# Side-chain replacements in a minibinder against a DUF4440 protein

Target, a DUF4440 domain-containing protein from Actinomycetota: MDDVESVLLSLKEQALAATKRGDGEFYRGYVADDAVAIVPVGVFDKAGIVAAMSAPGGGFQSTSITDTRVKVLNDDTGIVTYVAEFPGRGSVFVTTVYVRRDGQWQGVLYQQTPLRAQA

Starting binder, a helical protein of 73 residues: NEIEEEIRALEAAYLYAAWQLYLGFIEFRRRTGGRNATREDLREFMEENREDFEGILKHMAELKRKIEELRKQ

In silico complex, binder last:
Amino acid sequence: MDDVESVLLSLKEQALAATKRGDGEFYRGYVADDAVAIVPVGVFDKAGIVAAMSAPGGGFQSTSITDTRVKVLNDDTGIVTYVAEFPGRGSVFVTTVYVRRDGQWQGVLYQQTPLRAQA
Amino acid sequence: NEIEEEIRALEAAYLYAAWQLYLGFIEFRRRTGGRNATREDLREFMEENREDFEGILKHMAELKRKIEELRKQ
């Protein structure tokens, strides 16, 4: 069995690729039915997440990812964090909490925290 | 109902697109270092990122039209 860290890193990469191509259908399997996404403008349920990720590509094609970290809490729970830099649109700190249910890993909490510009 | 749920999902998508534009404002502020921005600063920034911003704005307009059509049902 692949270890939890490797599985979650693979899921992160698949989700980033799906976001670049605007593939909201990927997100139907990727996020749990009880998932929430939190951004400064609101809290979205699964239907909102899928709709938001169905946007055509555009400005997110050049997203740069740094400082990826994985925290394995147990065999069925892990957290992935990273910094996403959007050229022309700054950076956010991203957190995703994943759980495994019925043999399937899905995201249950997604959060973007804006990185403040220096005063 | 199903129509109201679809509108709510599209409104979430619209708000997320608006958030992406706001990230652009945050980056513009970072590049100017906190000094008062000039019209030339803004023009250069917008031109450098024109394709991205135009894509987001077009998508937001499409979402708004879809929401308006659903509300007529």
């Amino acid at each position: 069995m692949d270890d939890v860290e490797s599985v979650l890193l693979s899921l992160k990469e698949q989700a980033l690729a799906a976001t670049k191509r605007g593939d909201g259908e990927f997100y139907r399997g990727y996020v749990a039915d009880d998932a929430v996404a939190i951004v400064p403008v609101g809290v979205f349920d699964k239907a909102g997440i899928v709709a938001a990720m169905s946007a055509p590509g555009g400005g997110f094609q050049s997203t740069s990812i740094t400082d990826t970290r994985v925290k394995v809490l147990n065999d069925d729970t892990g957290i992935v964090t990273y910094v996403a830099e959007f050229p022309g649109r700054g950076s956010v700190f991203v957190t995703t909490v994943y759980v495994r249910r019925d043999g399937q890993w899905q995201g249950v909490l997604y959060q973007q925290t804006p990185l403040r510009a220096q005063a | 109902n199903e129509i109201e749920e679809e509108i709510r999902a599209l409104e979430a998508a619209y708000l997320y697109a608006a958030w992406q534009l706001y990230l652009g404002f945050i980056e513009f502020r970072r590049r100017t270092g906190g000094r008062n921005a000039t019209r030339e600063d803004l023009r250069e920034f917008m031109e450098e990122n024109r394709e991205d911003f135009e894509g987001i704005l077009k998508h937001m307009a499409e979402l708004k039209r879809k929401i308006e059509e659903l509300r007529k049902q």

The site combined a helical patch of the target (A47 to M53), strand residues including V39, F44, R89 and Q112, and neighboring loops. Binder helix 1 lay across it, while helices 2 and 3 reached target G88 and R89. All structures and effects described here came from prediction, and none was confirmed by experiment.

Replacements were always in the binder. Each mutant was built from and compared with the reference, the best design up to that point.

## 1. D52L/I56E/H59A

D52->L/I56->E/H59->A altered helix 3, where D52 formed a salt bridge with target R89, I56 grazed that arginine, and H59 rested on target A55.

Predicted affinity was essentially unchanged, and the starting design remained the reference. L52 packed against target G88 and R89 while E56 took over the salt bridge, so moving the charge may have compensated for its removal.

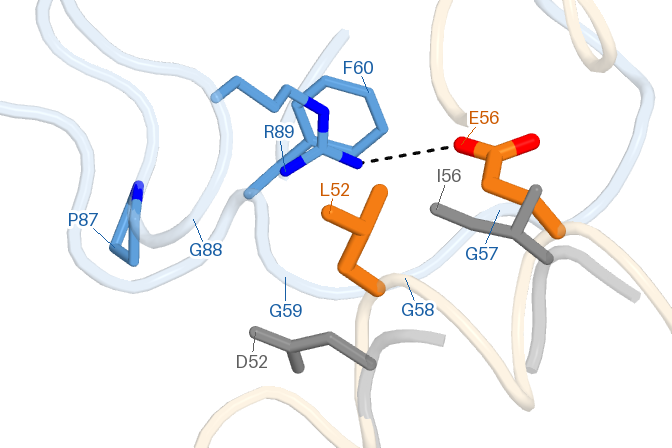
D52->L/I56->E near target G88 and R89, with old side chains gray, new ones orange and target residues blue. These views use one predicted model apiece and draw its polar contacts as dashes; the text counts only contacts that most of the models share.

## 2. E11Q/W19Y/H59Q

In E11->Q/W19->Y/H59->Q, the tryptophan had covered target V39, P40, V41 and P114 and hydrogen-bonded to target Q112. H59 touched target A55, and E11 had no steady partner.

This better predicted binder became the reference. Y19 kept its predecessor's partners except P114, which binder L23 picked up, and Q59 stayed on A55. Binder L15 gained target V41, and binder N49 bonded to the target G88 backbone. The smaller ring may have let its neighbors settle, though no replacement was isolated.

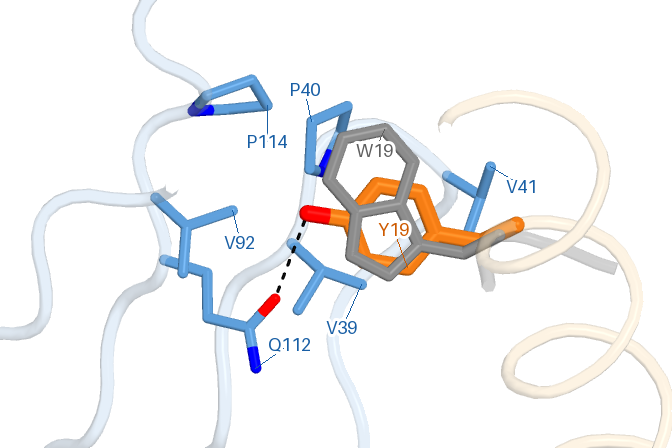
W19->Y among target V39, P40, V41, Q112 and P114.

## 3. Q20M/Y22R/T32M

Q20->M/Y22->R/T32->M removed a hydrogen bond from Q20 to target R89. Neither Y22 nor T32 had a steady target contact.

Predicted affinity held level, and the reference stayed. M20 packed against target F60, F86 and R89, but binder Y16, Y19 and L23 each lost some packing. Gains and losses may have cancelled.

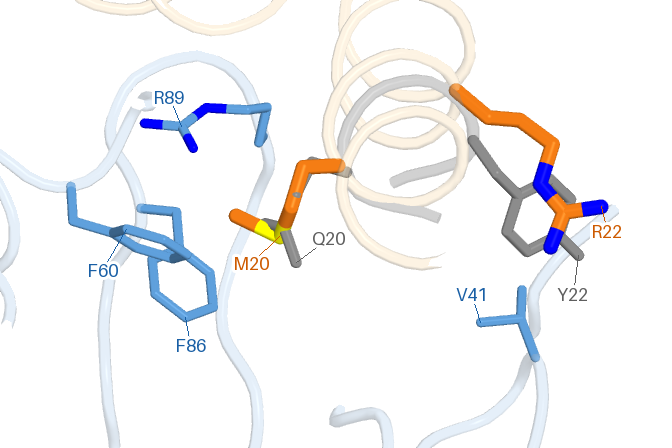
Q20->M/Y22->R with target V41, F60, F86 and R89.

## 4. Y19W/Q20Y/N49A

Y19->W/Q20->Y/N49->A changed residues that hydrogen-bonded to target Q112, R89 and the G88 backbone, respectively.

Predicted affinity decreased sharply, and no reliable complex emerged. Tryptophan had been accommodated in the starting design, so crowding by the adjacent Y20 or the lost bond at 49 seemed likelier causes.

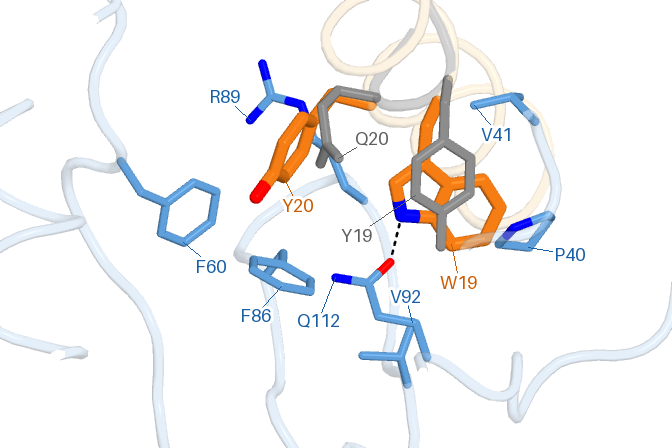
Y19->W/Q20->Y near target V41, F60, F86, R89 and Q112.

## 5. F45Y/N49Y

F45->Y/N49->Y concerned two residues facing target G88: F45 packed against it, and N49, in a binder loop, bonded to its backbone.

Predicted affinity increased, and both tyrosines entered the reference. Y45 kept the packing and supplied the backbone hydrogen bond, while Y49 lay against target P87 and G88. Glycine leaves the backbone exposed, which plausibly suited flat rings and a hydroxyl donor.

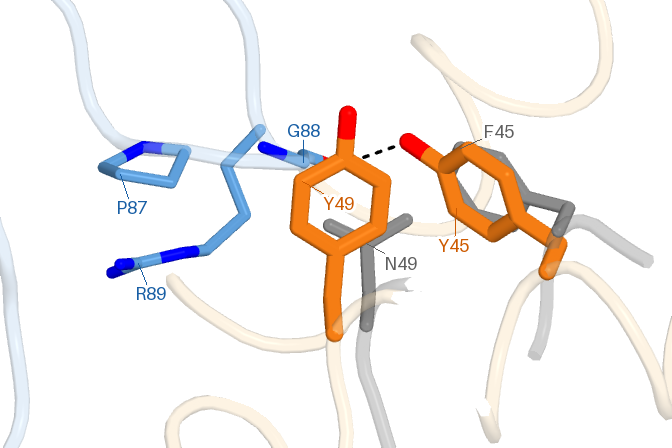
F45->Y/N49->Y beside target P87, G88 and R89.

## 6. L23F/R30N/F53I

Before L23->F/R30->N/F53->I, L23 touched target R89 and P114, F53 also leaned on R89, and R30 had no steady contact.

The mutant was a far poorer predicted binder and could not be placed with confidence. Enlarging one neighbor of R89 while shrinking another may have spoiled the fit around the arginine.

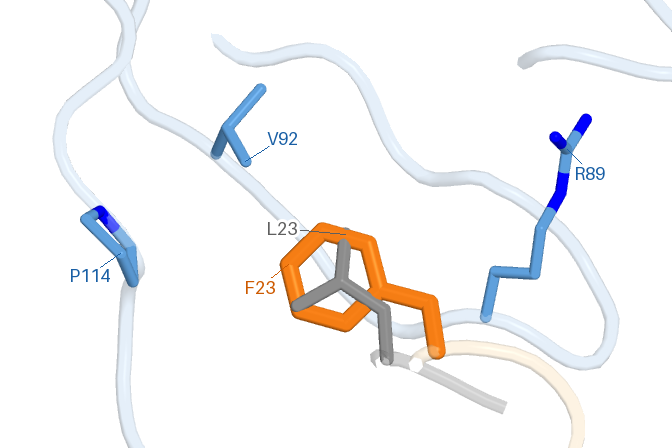
L23->F near target R89, V92 and P114.

## 7. Y22E/F25Y/E47A

Y22->E/F25->Y/E47->A involved only residues without steady target contacts.

Predicted affinity fell steeply. The binder shifted, losing L15 on target V41, L23 on target P114 and the bond from Q20 to target R89. E22 only brushed V41, and the contacts did not reveal what caused the shift.

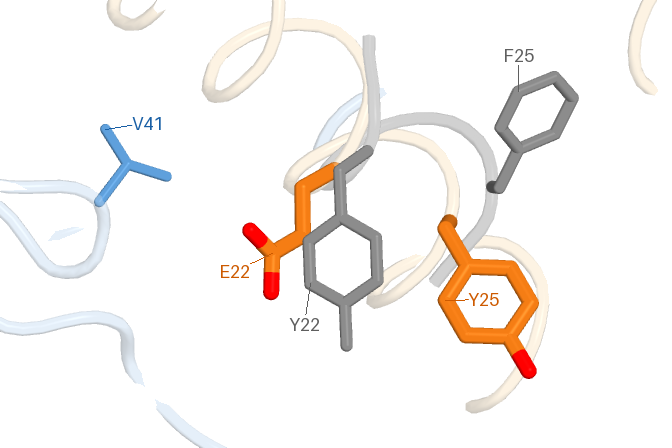
Y22->E/F25->Y with target V41.

## 8. Y16M/D52W/I56Q

In Y16->M/D52->W/I56->Q, the tyrosine had packed against target V39, F44, A52 and M53 and bonded to target Q112. D52 paired with target R89, and I56 packed against it.

A large decrease in predicted affinity followed. M16 retained only F44 and A52, W52 touched R89 without a salt bridge, and Q56 drew away from it. Losses in both regions probably outweighed a new salt bridge from binder R8 to target D45.

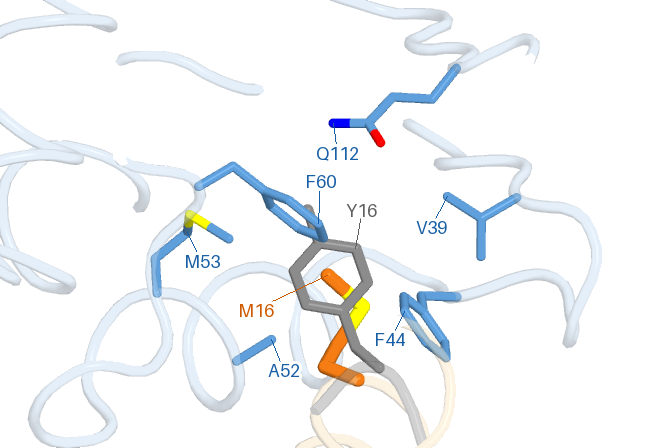
Y16->M among target V39, F44, A52, M53 and Q112.

## 9. A12F/I56Q/Q59I

A12->F/I56->Q/Q59->I replaced an alanine on target F44, an isoleucine on target R89, and a glutamine that touched target A55 and P56 and bonded to the target A52 backbone.

This was a much poorer predicted binder. F12 reached target F44 and G48, but binder Y16 lost target V39. Q56 barely met R89, and I59 packed on target P56 and G57 with no hydrogen bond. The bulky ring may have wedged helix 1 outward, although the helix 3 losses could also have been responsible.

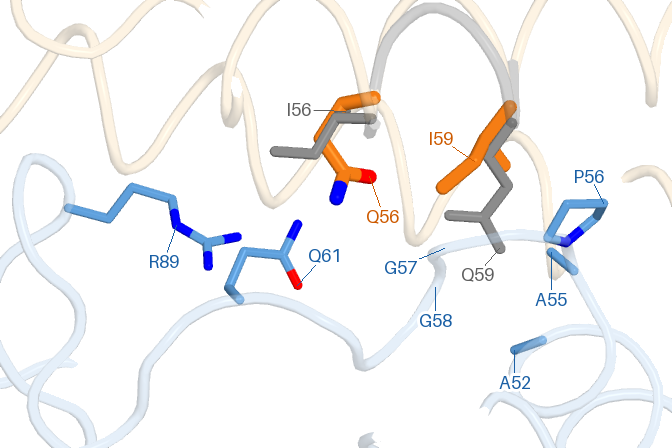
I56->Q/Q59->I near target A52, A55, P56, G57 and R89.

## 10. R8K/Q20M/F25Y

R8->K/Q20->M/F25->Y gave up the hydrogen bond from Q20 to target R89. R8 and F25 lacked steady target contacts.

Predicted affinity rose, making this the reference. M20 packed against target F60 and F86, while K8 and Y25 stayed out of contact. A flexible, nonpolar methionine suits aromatic neighbors and was the likeliest contributor. Yet it had brought no net gain in mutant 3, so context apparently mattered. F25->Y had also appeared in mutant 7, which suggested it was not the sole cause of that decrease.

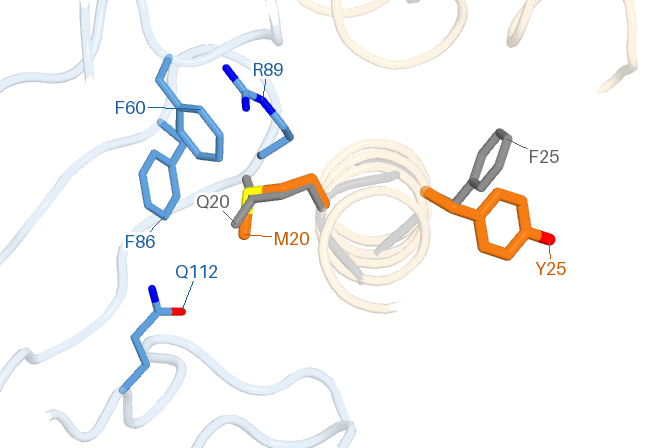
Q20->M/F25->Y with target F60, F86 and R89.

## 11. Y19T/M20I/Y49L

Y19->T/M20->I/Y49->L replaced the ring spanning target V39 to V41 and Q112, the methionine on target F60 and F86, and the ring on target P87 and G88.

Predicted affinity dropped heavily, with no dependable binding mode. Threonine and isoleucine probably lacked the necessary reach, and their branching near the backbone is also less favorable in a helix.

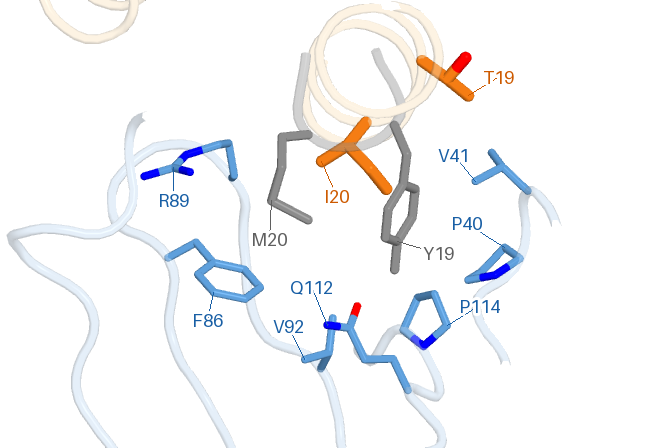
Y19->T/M20->I overlaid on the reference pose, near target V41, F86 and Q112.

## 12. Y19V/R31N

Y19->V/R31->N again replaced the tyrosine that bonded to target Q112 and covered target V39 to V41. R31 only skimmed target G88.

The result was a far poorer predicted binder of uncertain placement. Since R31 was peripheral, suspicion fell on valine, which offers neither a broad ring nor a hydrogen-bonding group. Both tyrosine and tryptophan had provided these.

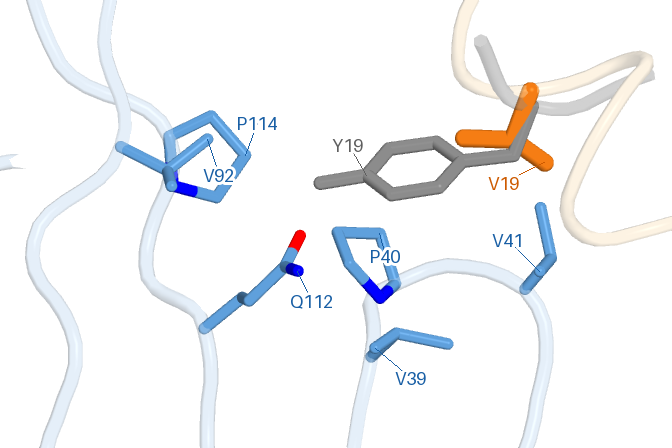
Y19->V overlaid on the reference pose, near target V39, P40, V41 and Q112.

## 13. L15E/E27S/D52W

Before L15->E/E27->S/D52->W, L15 rested on target V41, E27 lay along target G88 to G90, and D52 formed the salt bridge with target R89.

Predicted affinity decreased greatly, and the complex was no longer credibly modelled. Removing acids near R89 and putting a charge beside a nonpolar valine could both have hurt. Unlike mutant 1, this one offered no substitute salt bridge.

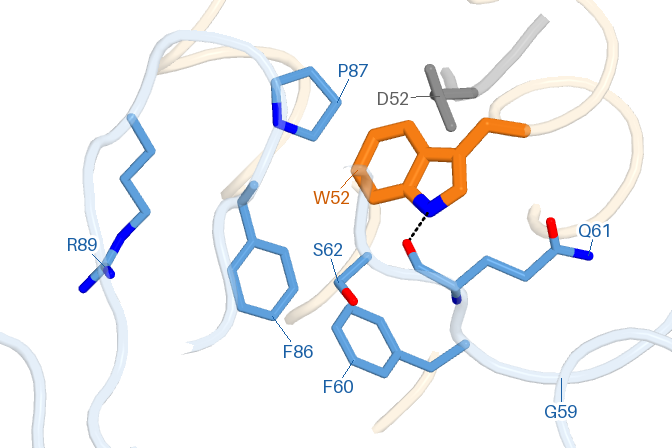
D52->W near target F60, F86, P87 and R89.

## 14. A12L/L23G/Y49E

A12->L/L23->G/Y49->E changed the residues packing on target F44, on R89, and on P87 and G88, respectively.

The mutant was a much poorer predicted binder, without a trustworthy pose. Leucine may have crowded position 12, as phenylalanine might have earlier. Glycine also removed a side chain and tends to loosen helices, while glutamate could not mimic a flat ring.

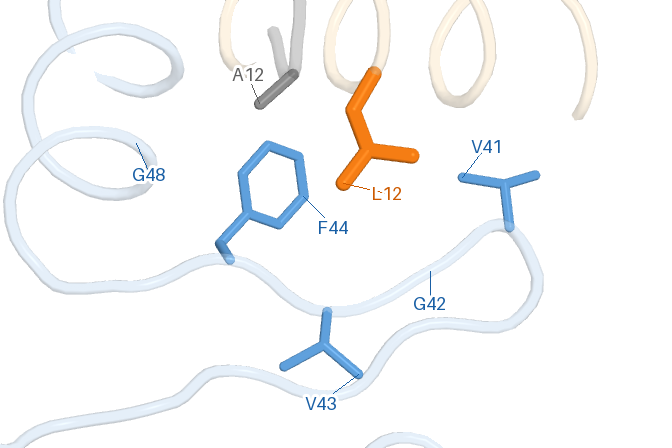
A12->L near target V41, F44 and G48.

## 15. A13T/G24V/Y45F

In A13->T/G24->V/Y45->F, A13 had nestled against target A51 and A52, G24 had grazed target G88 and R89, and Y45 had bonded to the G88 backbone.

Predicted affinity plunged, leaving the binder's position unresolved. Branched side chains may not have fitted at 13 and 24, and the hydroxyl at 45 was lost too.

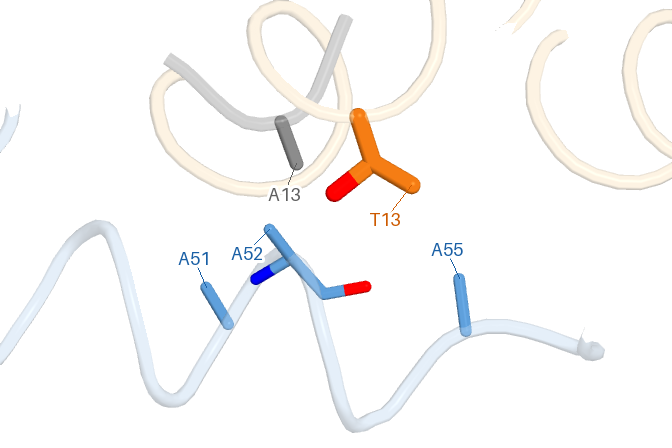
A13->T facing target A51, A52 and A55.

## 16. Y45F/F53Y

Y45->F/F53->Y moved a hydroxyl from the ring bonded to target G88 onto the ring packed against target R89.

Predicted affinity decreased markedly. Both rings kept their packing and Y53 took over the G88 backbone bond, while binder Y19 lost target V39. These small differences did not readily explain so large a drop, but a bond to the same partner was evidently no guarantee of an equivalent fit.

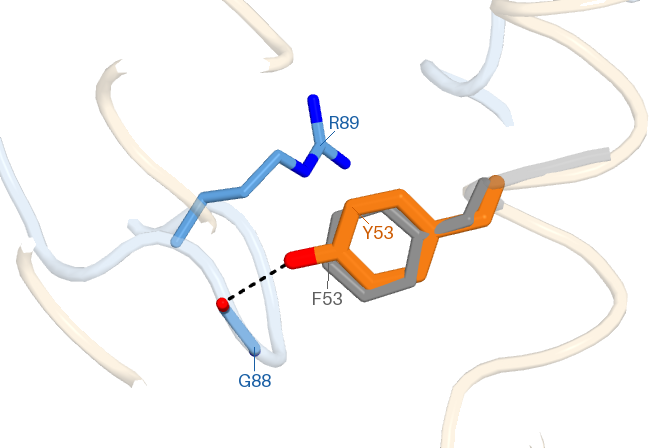
F53->Y beside target G88 and R89.

## 17. Y49Q/F53Q/Q59N

Y49->Q/F53->Q/Q59->N replaced the rings on target P87, G88 and R89, and shortened a glutamine that in this reference touched target A55 and bonded to the target S54 backbone.

This was a far poorer predicted binder. Q49 and Q53 both hydrogen-bonded to R89, but N59 lost its backbone bond, and binder Y45 and Y19 lost packing on target G88 and V39. The new polar contacts apparently could not make up for these losses and the missing rings.

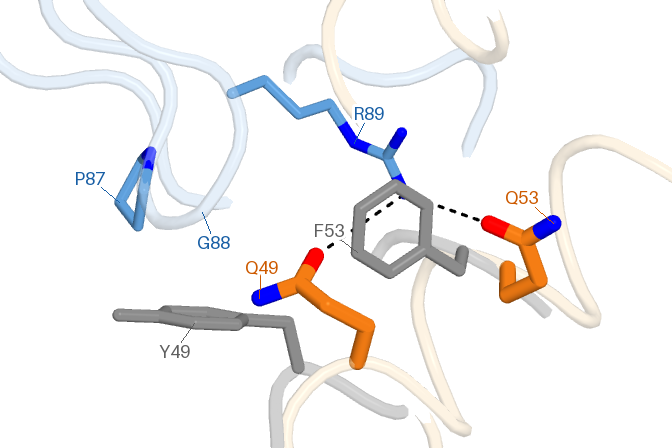
Y49->Q/F53->Q beside target P87, G88 and R89.

## What the target wants

Mutant 10 was the best design, carrying the replacements of mutants 2, 5 and 10. It was a far better predicted binder than the start, with a confidently modelled interface.

Final binder: NEIEEEIKALQAAYLYAAYMLYLGYIEFRRRTGGRNATREDLREYMEEYREDFEGILKQMAELKRKIEELRKQ

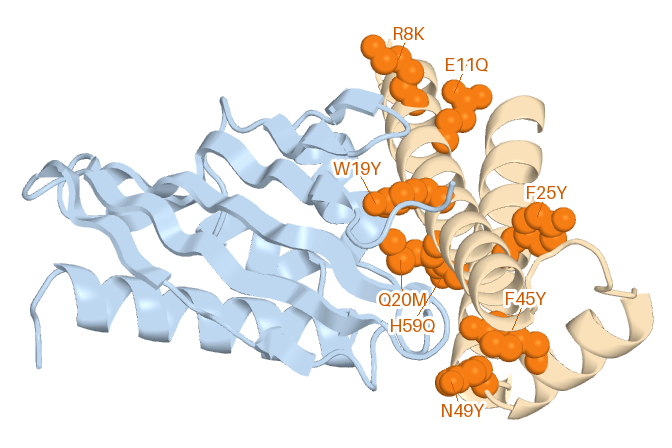
The final complex, target pale blue and binder pale orange, with side chains that differ from the start as orange spheres.

Because replacements came in groups, the preferences at individual positions remained inferences. On binder helix 1, the predictions favored small alanines at 12 and 13 against target F44, A51 and A52. They favored hydrogen-bonding aromatics at 16 and 19, reaching target Q112 while covering the nonpolar surface around V39. L15 on target V41 and M20 on target F60 and F86 extended that packing.

Around target P87 to G90, the predictions favored tyrosines at binder 45 and 49, with L23, E27, F53 and I56 packed alongside and an acid, here D52, paired with target R89. Binder Q59 added a hydrogen bond to the target backbone.

The predictions argued against added bulk at binder 12, 13 and 24, short side chains at 19, and resizing L23. They also disfavored leaving target R89 without a salt bridge or trading the surrounding nonpolar packing for polar contacts.